Biochemist: The target is phosphopantetheine adenylyltransferase from Spirochaetota: MPTALYPGSFDPITMGHIDIIRRASQIFDDLVIGVIHNPNKKSLFSLEKRKEMVREFLKDDKINAKVVSFEGLLVNFVKENKIKVIIRGLRATTDFEYELTLSLMNKELYPEQETIFLMASSQYSFVSSNLMKEVFNYNGDISKYVPPKVLEEMKKLKQ

The starting design is a 63-residue minibinder: MKEEKRFEKAKEEMEEIFKVFKKYYNKGIITEKTYKLVFEDIYPDLKGPYKELLNEFLKRLRE

Backbone model:
């Protein structure tokens, strides 16, 4: 059974990510959640806090998956760890040309891996971490689209 | 110190993928815009040497 990686910034993890993780866990016995570390990118939460939030969700949902972090080129991380499947979510707003380019690049550099796309459920097709942050900053209600523990942490940062 | 190592790793990674991108660029499958987006997603906040690195690869992509 191949190891599958679901990479993302998870800043924060949203119900859109959770939907993908739940569905991926039904397909792959060996699932890894890869939290991307971009040291030059300003993030809402620290790398360790983002990993913690993902782990808490996995524990609460009883999903047996590993949480790791990495920086740099995704395909090099995947190759070094002998991961064969990269999972990407597709939403209504996804730039498919970008996702196709990434998939072609990764396949050329590491032919043994495959990129698998999971389509967002209709209720989460417009959900992103950036949109949730924006709505929250304007005092909008995002409780349907982020885990309660994430919302708690976002409220702490506000004041 | 850690940043210098990250930059050298970035150079190596971009050389590794450049041949692939050049191939698809020459075939008309990807655009310069898409190349730039992939670079910026991997190396956000393009300042100083990272911006210079991107410009060097964009020049090479065109030639």
């Amino acid at each position: 059974m191949p190891t599958a990686l679901y990479p993302g910034s998870f800043d924060p993890i949203t119900m859109g990510h959770i939907d993908i993780i739940r569905r991926a866990s039904q397909i792959f016995d060996d699932l890894v959640i890869g939290v991307i570390h971009n040291p030059n990118k300003k993030s809402l939460f620290s790398l360790e806090k983002r990993k913690e939030m993902v782990r808490e969700f996995l524990k609460d949902d009883k999903i047996n998956a590993k949480v790791v972090s990495f920086e740099g080129l995704l395909v090099n991380f995947v190759k070094e760890n002998k991961i064969k499947v990269i999972i990407r979510g597709l939403r209504a707003t996804t730039d498919f040309e970008y996702e196709l380019t990434l998939s072609l690049m990764n396949k050329e550099l590491y032919p043994e891996q495959e990129t698998i796309f999971l389509m967002a459920s209709s209720q989460y097709s417009f959900v992103s971490s950036n949109l949730m942050k924006e709505v929250f900053n304007y005092n909008g209600d995002i409780s349907k689209y982020v885990p309660p523990k994430v919302l708690e942490e976002m409220k702490k940062l506000k004041q | 110190m850690k940043e210098e190592k990250r930059f050298e790793k970035a150079k190596e990674e971009m050389e590794e993928i450049f041949k692939v991108f050049k191939k698809y660029y020459n075939k008309g499958i990807i655009t310069e815009k898409t190349y730039k987006l992939v670079f910026e997603d991997i190396y956000p906040d393009l300042k100083g040497p990272y911006k210079e690195l991107l410009n060097e690869f964009l020049k090479r992509l065109r030639e």

All structures and binding changes here are computed predictions, not laboratory measurements.

How does the first candidate, with p.Leu37Met in the binder, compare with the starting design in affinity?

Structural biologist: Its predicted affinity is much the same. Neither leucine nor the more flexible methionine at this helix 2 position gives the binder a well-defined place on the target. The starting design remains our reference, the best so far.

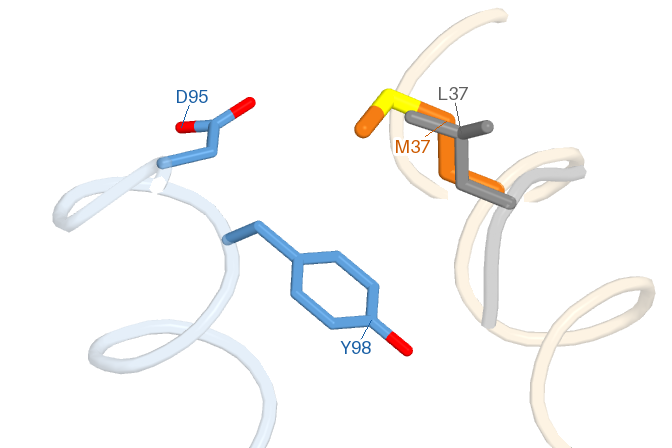
Binder change p.Leu37Met near target Asp95 and Tyr98, with the old side chain gray, the new one orange and target residues blue. Throughout, dashed lines are the polar contacts of just the one model drawn; some don't hold up in repeat predictions, and the text doesn't count them.

Biochemist: Does p.Val20Ile tighten or loosen the modelled complex?

Structural biologist: Neither appreciably. With a slightly larger hydrophobic side chain in helix 1, the binder's placement is still uncertain, and the reference stays.

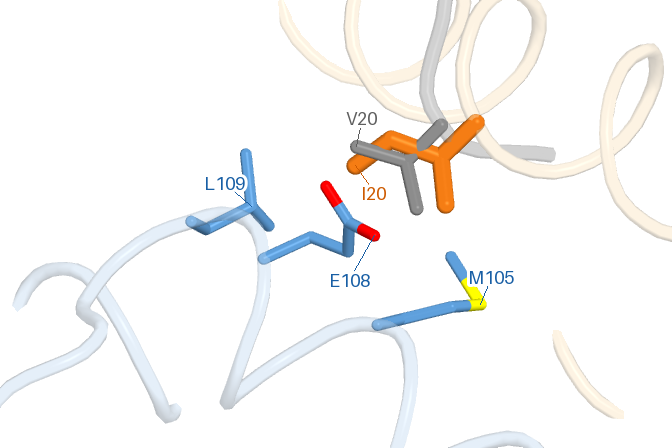
Binder change p.Val20Ile near target Met105, Glu108 and Leu109.

Biochemist: Is p.Pro44Ser neutral as far as binding goes?

Structural biologist: No, it's predicted to be beneficial, and this candidate becomes the reference. The binder now settles into a defined position, where the loop serine hydrogen-bonds to target Asn38 and rests against target Lys41. Proline restricts the backbone, so removing it may let the loop fit the target.

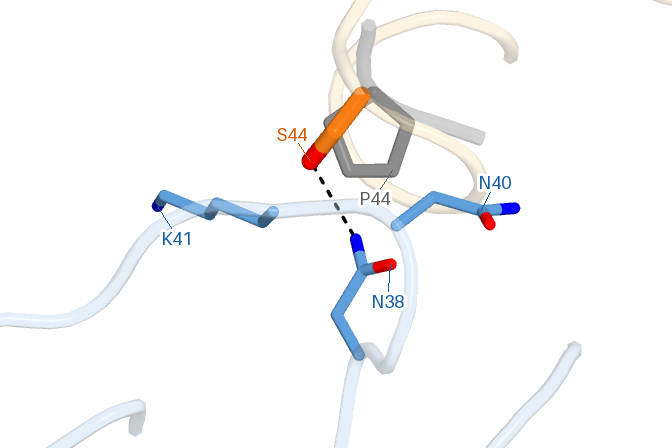
Binder change p.Pro44Ser near target Asn38, Asn40 and Lys41.

Biochemist: Would you keep p.Glu16Gln or drop it?

Structural biologist: Keep it; predicted binding improves. This helix 1 residue hydrogen-bonds to target Asn76 both before and after, so the contacts don't explain the gain. Possibly a neutral amide, which both donates and accepts hydrogen bonds, suits the spot better than a charge.

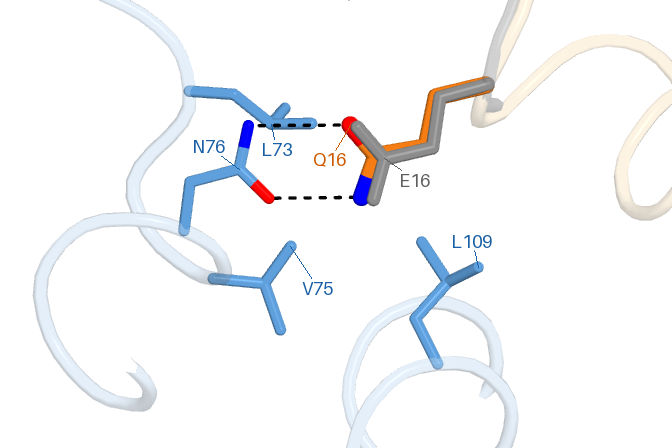
Binder change p.Glu16Gln near target Leu73, Val75, Asn76 and Leu109.

Biochemist: Gain, loss or no change from p.Glu13Ala, p.Phe21Thr and p.Thr34Ile together?

Structural biologist: A large predicted loss, so none is kept. In the reference, binder Glu13 lies against target Gly72 and Leu73 and hydrogen-bonds to the latter's backbone. Binder Phe21 covers target Thr101 and Met105, and binder Thr34 also meets that threonine. The candidate has no reliable placement, and the blame can't be assigned to one change.

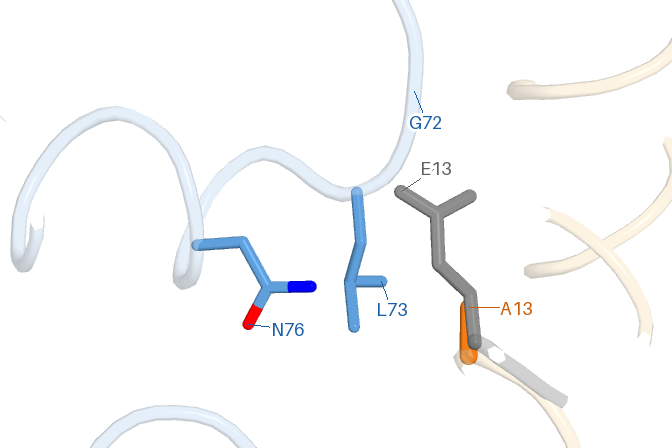
Binder change p.Glu13Ala near target Gly72, Leu73 and Asn76.

Biochemist: How does p.Glu3Ser with p.Phe21Leu compare with the reference?

Structural biologist: It's predicted to outperform the reference, and replaces it. In helix 1, position 3 gives up a faint contact with target Asn40, while position 21 keeps target Met105 but leaves Thr101. Binder Tyr24 gains packing against target Met105, and binder Thr34 a hydrogen bond to target Glu97. The smaller leucine may let its neighbors settle, though neither change is tested alone.

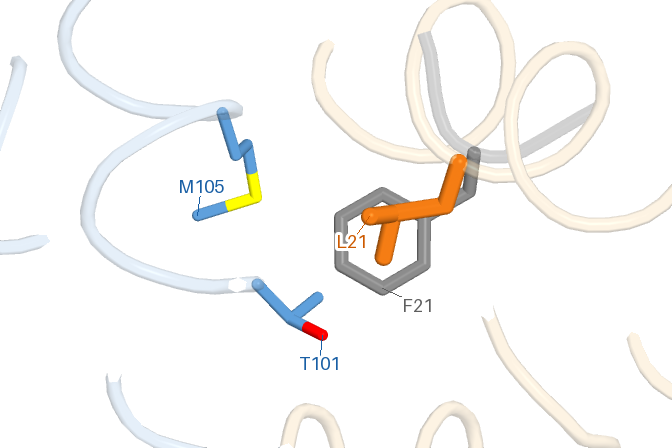
Binder change p.Phe21Leu near target Thr101 and Met105.

Biochemist: Do p.Val38Glu and p.Tyr50Ala tighten or loosen the complex?

Structural biologist: They loosen the modelled complex greatly, and both are dropped. Binder Val38 in helix 2 normally sits against target Tyr98 and Leu102, and binder Tyr50 in helix 3 against target Asn40; now no dependable arrangement emerges. Burying a charge on a hydrophobic patch is probably costly, but losing the ring may also matter.

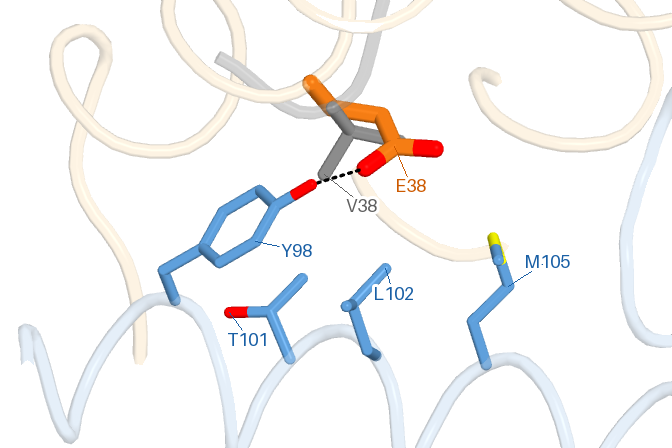
Binder change p.Val38Glu near target Tyr98, Thr101, Leu102 and Met105.

Biochemist: Is the combination of p.Glu13Asn, p.Ser44Ala and p.Asp45Leu neutral?

Structural biologist: No, it's predicted to be highly detrimental, so the reference stands. Binder Asn13 still meets target Leu73 but lacks the hydrogen bond to its backbone. Position 44 trades its bond to target Asn38 for a backbone bond with Asn40, and position 45 moves from target Asn40 to Gly72. Binder Arg6, Gln16 and Val20 lose contacts too, suggesting a shifted binder whose new contacts don't compensate.

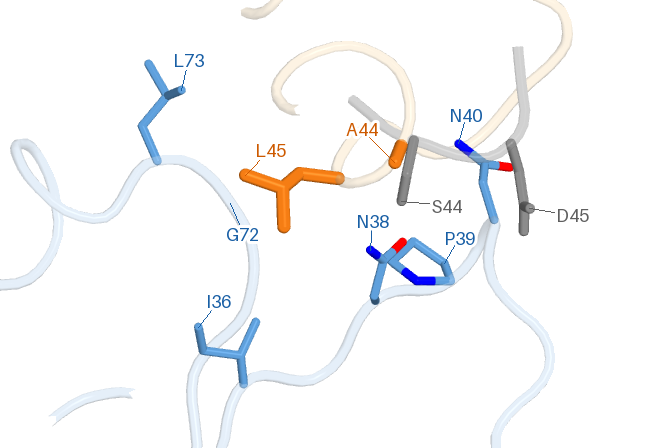
Binder changes p.Asp45Leu and p.Ser44Ala near target Asn38, Asn40 and Gly72, with the old binder overlaid on the new pose.

Biochemist: Would you keep or drop p.Arg6Ile with p.Thr34Asn?

Structural biologist: Drop them; predicted binding suffers badly. In the reference, binder Arg6 in helix 1 leans on target Pro39 and forms a salt bridge with Glu71, while binder Thr34 engages target Glu97 and Thr101. With both replaced, the binder's position is too uncertain to show which matters more.

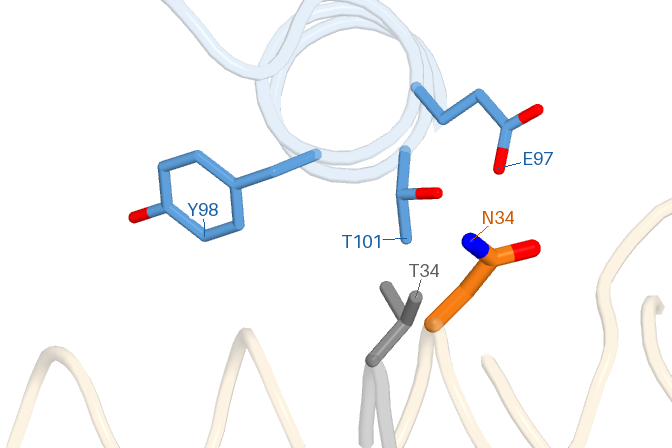
Binder change p.Thr34Asn near target Glu97, Tyr98 and Thr101.

Biochemist: Gain, loss or no change from p.Arg6Asn?

Structural biologist: A predicted loss, so arginine stays. The short, neutral asparagine only grazes target Pro39 and cannot form the salt bridge. Binder Ile42 also loses target Gly72, and binder Ser44 its bond to target Asn38, so arginine's reach may help seat the wider interface.

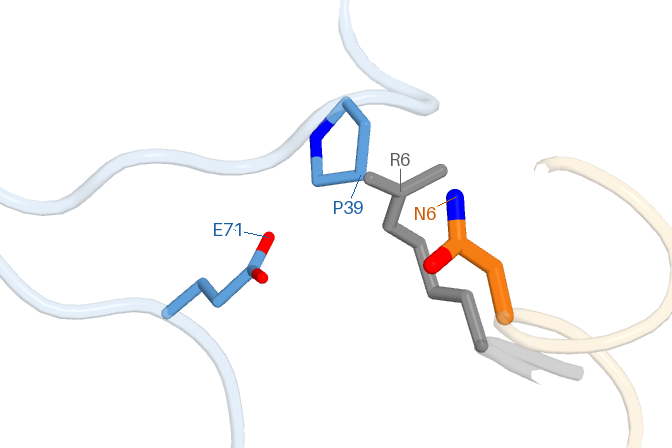
Binder change p.Arg6Asn near target Pro39 and Glu71.

Biochemist: How does p.Tyr50His compare in affinity?

Structural biologist: It's predicted to fall short of the reference, and is set aside. Tyrosine rests against target Asn40, whereas histidine hardly reaches it, and binder Ile42 again loses target Gly72. The larger ring probably supports this target loop better.

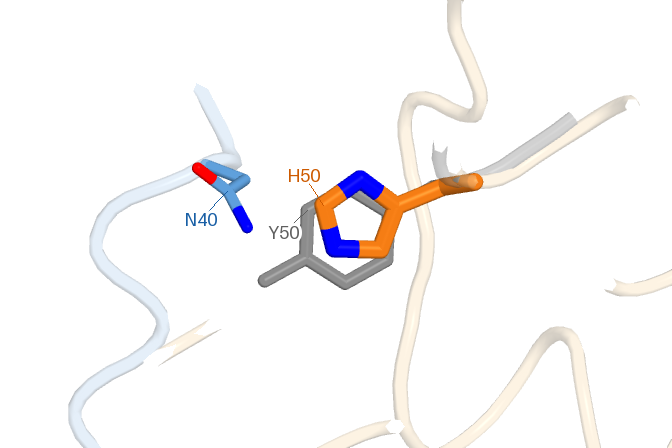
Binder change p.Tyr50His near target Asn40.

Biochemist: Do p.Tyr24Ser and p.Leu37Phe tighten or loosen the complex?

Structural biologist: They loosen it sharply in the prediction, and neither is kept. Binder Tyr24 in helix 1 lies across target Leu104 and Met105, hydrogen-bonding to that leucine's backbone and to target Glu108. Serine holds no lasting contact. Position 37 still meets target Tyr98, so the missing tyrosine is the likelier cause, though it isn't isolated.

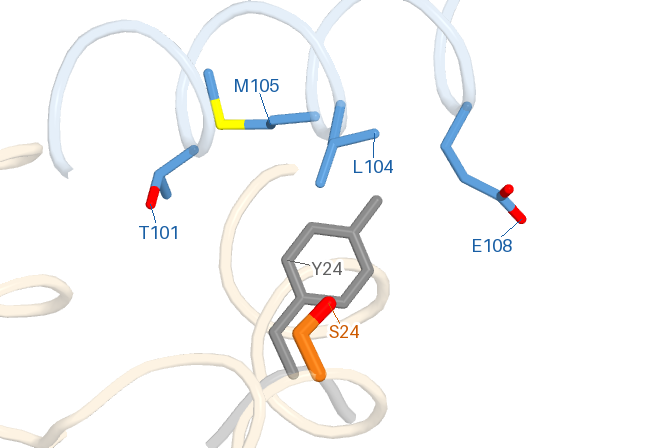
Binder change p.Tyr24Ser near target Leu104, Met105 and Glu108.

Biochemist: Are p.Arg6Asn, p.Ile29Ala and p.Leu37Ile neutral together?

Structural biologist: No, they're very detrimental to predicted binding, and the reference holds. The contact losses seen with p.Arg6Asn alone recur. Binder loop residue 29 loses a glancing contact with target Leu104, while binder Ile37 keeps target Tyr98. The steeper fall suggests an added cost from one or both, which these contacts don't readily explain.

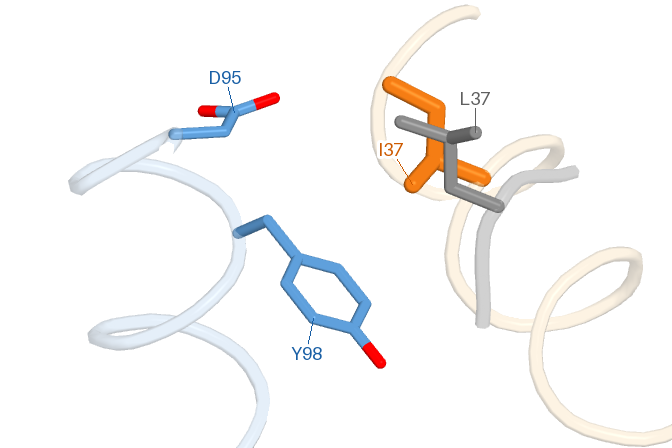
Binder change p.Leu37Ile near target Asp95 and Tyr98.

Biochemist: Would you keep p.Ile42Phe or drop it?

Structural biologist: Drop it; computed binding suffers. This helix 2 residue keeps its backbone bond to target Asn38 and extends its packing from target Gly72 to Leu73. Binder Asp41 gains a backbone bond to target Lys41, but binder Ser44 loses its bond to target Asn38. The bulky ring may nudge the adjoining loop out of place.

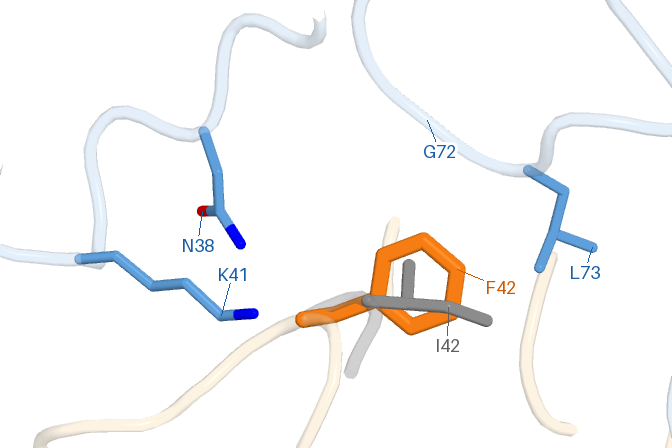
Binder change p.Ile42Phe near target Asn38, Lys41, Gly72 and Leu73.

Biochemist: Gain, loss or no change from p.Tyr24Phe with p.Asp41Lys?

Structural biologist: Essentially no predicted change, so the reference stays. Binder Phe24 loses tyrosine's hydrogen bonds but still covers target Leu104 and Met105. The new lysine in helix 2 lies against target Tyr98 without aspartate's hydrogen bond. Unless the changes offset each other, packing seems more important here than those bonds.

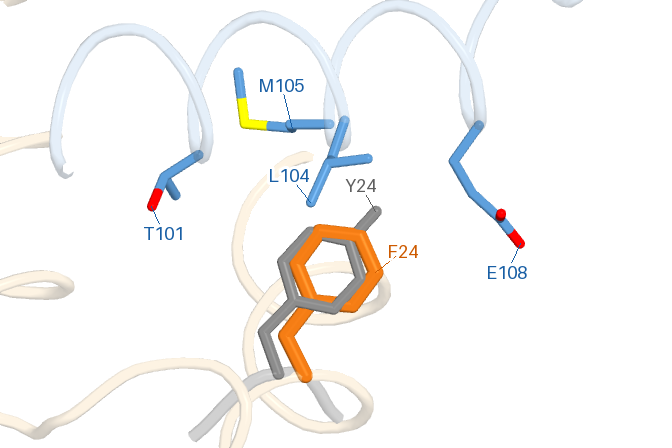
Binder change p.Tyr24Phe near target Leu104, Met105 and Glu108.

Biochemist: How does the candidate with p.Thr34Ile, p.Tyr43Leu and p.Ser44Gly compare?

Structural biologist: It outperforms the reference in predicted affinity, and all three carry forward. Binder Ile34 gives up a hydrogen bond but packs more broadly, against target Glu97, Tyr98 and Thr101. Binder Gly44 only skims the target, yet the backbones of its neighbors Leu43 and Asp45 now hydrogen-bond to target Asn40. Some contacts go, including binder Arg6's salt bridge. Hydrophobic coverage and a more pliable loop could both help, but their effects can't be separated.

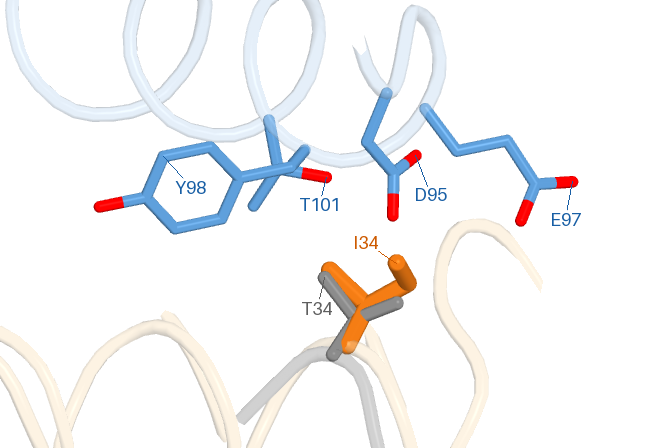
Binder change p.Thr34Ile near target Glu97, Tyr98 and Thr101.

Biochemist: Does p.Asp41Glu tighten or loosen the complex?

Structural biologist: Neither; modelled binding is about the same, and aspartate stays. The longer glutamate swaps a hydrogen bond to target Tyr98 for a salt bridge with target Lys41, apparently an even trade.

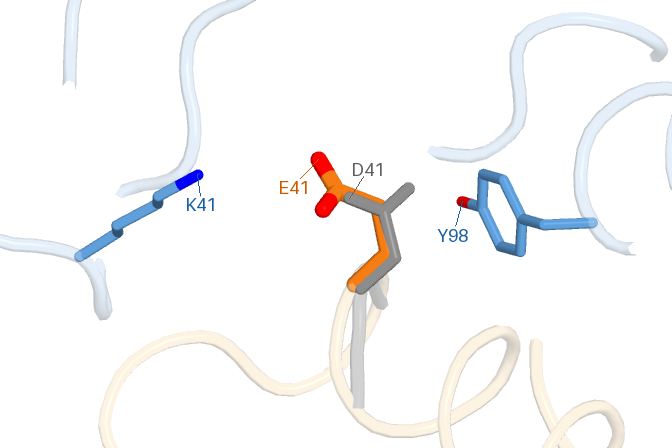
Binder change p.Asp41Glu near target Lys41 and Tyr98.

Biochemist: Is p.Val38Phe with p.Gly44His neutral?

Structural biologist: No, it's predicted to be detrimental, and isn't kept. Both residues touch more: binder Phe38 adds target Thr101 and Met105, and binder His44 hydrogen-bonds to target Asn38 and presses against its loop. However, binder Glu13, Ile42 and Asp45 lose hydrogen bonds involving backbone atoms. Extra bulk at either site may prevent close seating.

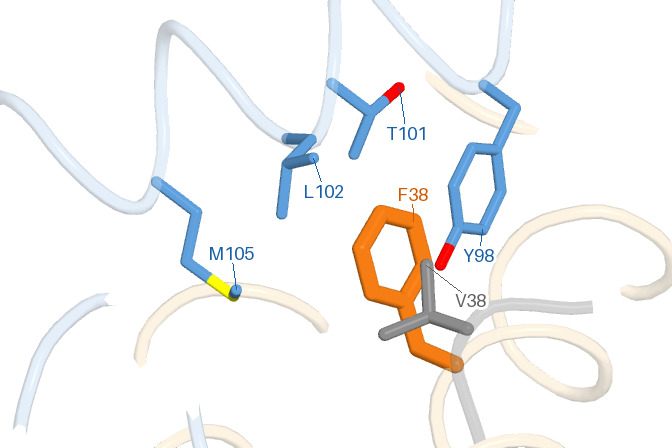
Binder change p.Val38Phe near target Tyr98, Thr101, Leu102 and Met105.

Biochemist: Would you keep or drop p.Glu13Lys with p.Asp41Glu?

Structural biologist: Drop them; expected binding falls steeply. Binder Lys13 still lies against target Gly72 and Leu73 but lacks the bond to that leucine's backbone. Binder Glu41 makes only faint contacts, and binder Ile42 loses its bond to target Asn38. Since p.Asp41Glu alone is about neutral, the lysine is the likely cause, perhaps because it cannot accept a hydrogen bond as glutamate can.

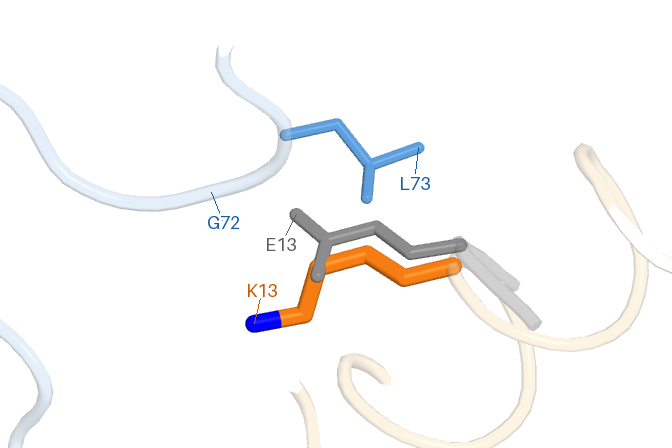
Binder change p.Glu13Lys near target Gly72 and Leu73.

Biochemist: Which design is best overall?

Structural biologist: The one carrying p.Glu3Ser, p.Glu16Gln, p.Phe21Leu, p.Thr34Ile, p.Tyr43Leu and p.Pro44Gly relative to the start. Its interface is confidently modelled, and its predicted binding is far better than the starting design's.

Its sequence is: MKSEKRFEKAKEEMEQIFKVLKKYYNKGIITEKIYKLVFEDILGDLKGPYKELLNEFLKRLRE

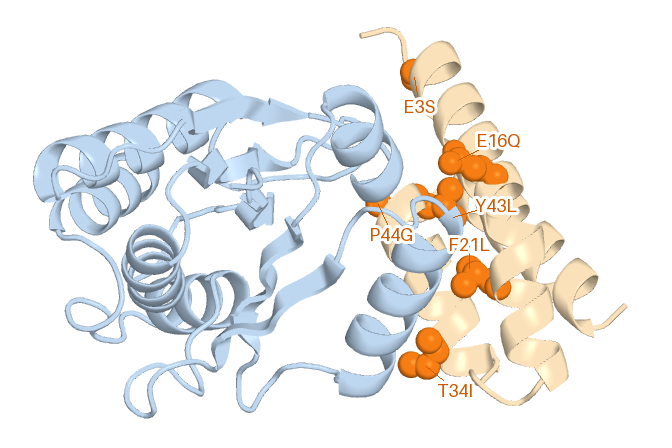
The whole final complex, with the target pale blue, the binder pale orange and side chains that differ from the start as orange spheres.

Biochemist: So what does this target want from a binder?

Structural biologist: The predictions favor a hydrophobic face against the target's helical stretch from Glu97 to Glu108. Binder Ile34, Leu37 and Val38 gather around target Tyr98, while binder Ile17, Val20, Leu21 and Tyr24 surround target Met105. Moderately sized aliphatic side chains suit most of this face, with an aromatic ring at position 24, whose hydroxyl appears dispensable.

Against the target's loops, they favor a long arginine at binder position 6 beside target Pro39, glutamate at 13 to bond with the backbone of target Leu73, and tyrosine at 50 beside target Asn40. Glutamine at binder position 16 suits target Asn76. Binder residues 42 to 45 hold target Asn38 and Asn40 largely through their backbone, and do best with isoleucine at 42 and a small, flexible residue at 44.

In the binder, the predictions argue against proline at 44, phenylalanine at 42, asparagine at 6 and histidine at 50. With less certainty, because the changes come in combination, they also discourage replacing Glu13, removing the ring at 24, and putting charge or bulk at 38. Added contacts appear to be a poor bargain when they displace hydrogen bonds to the target's loops.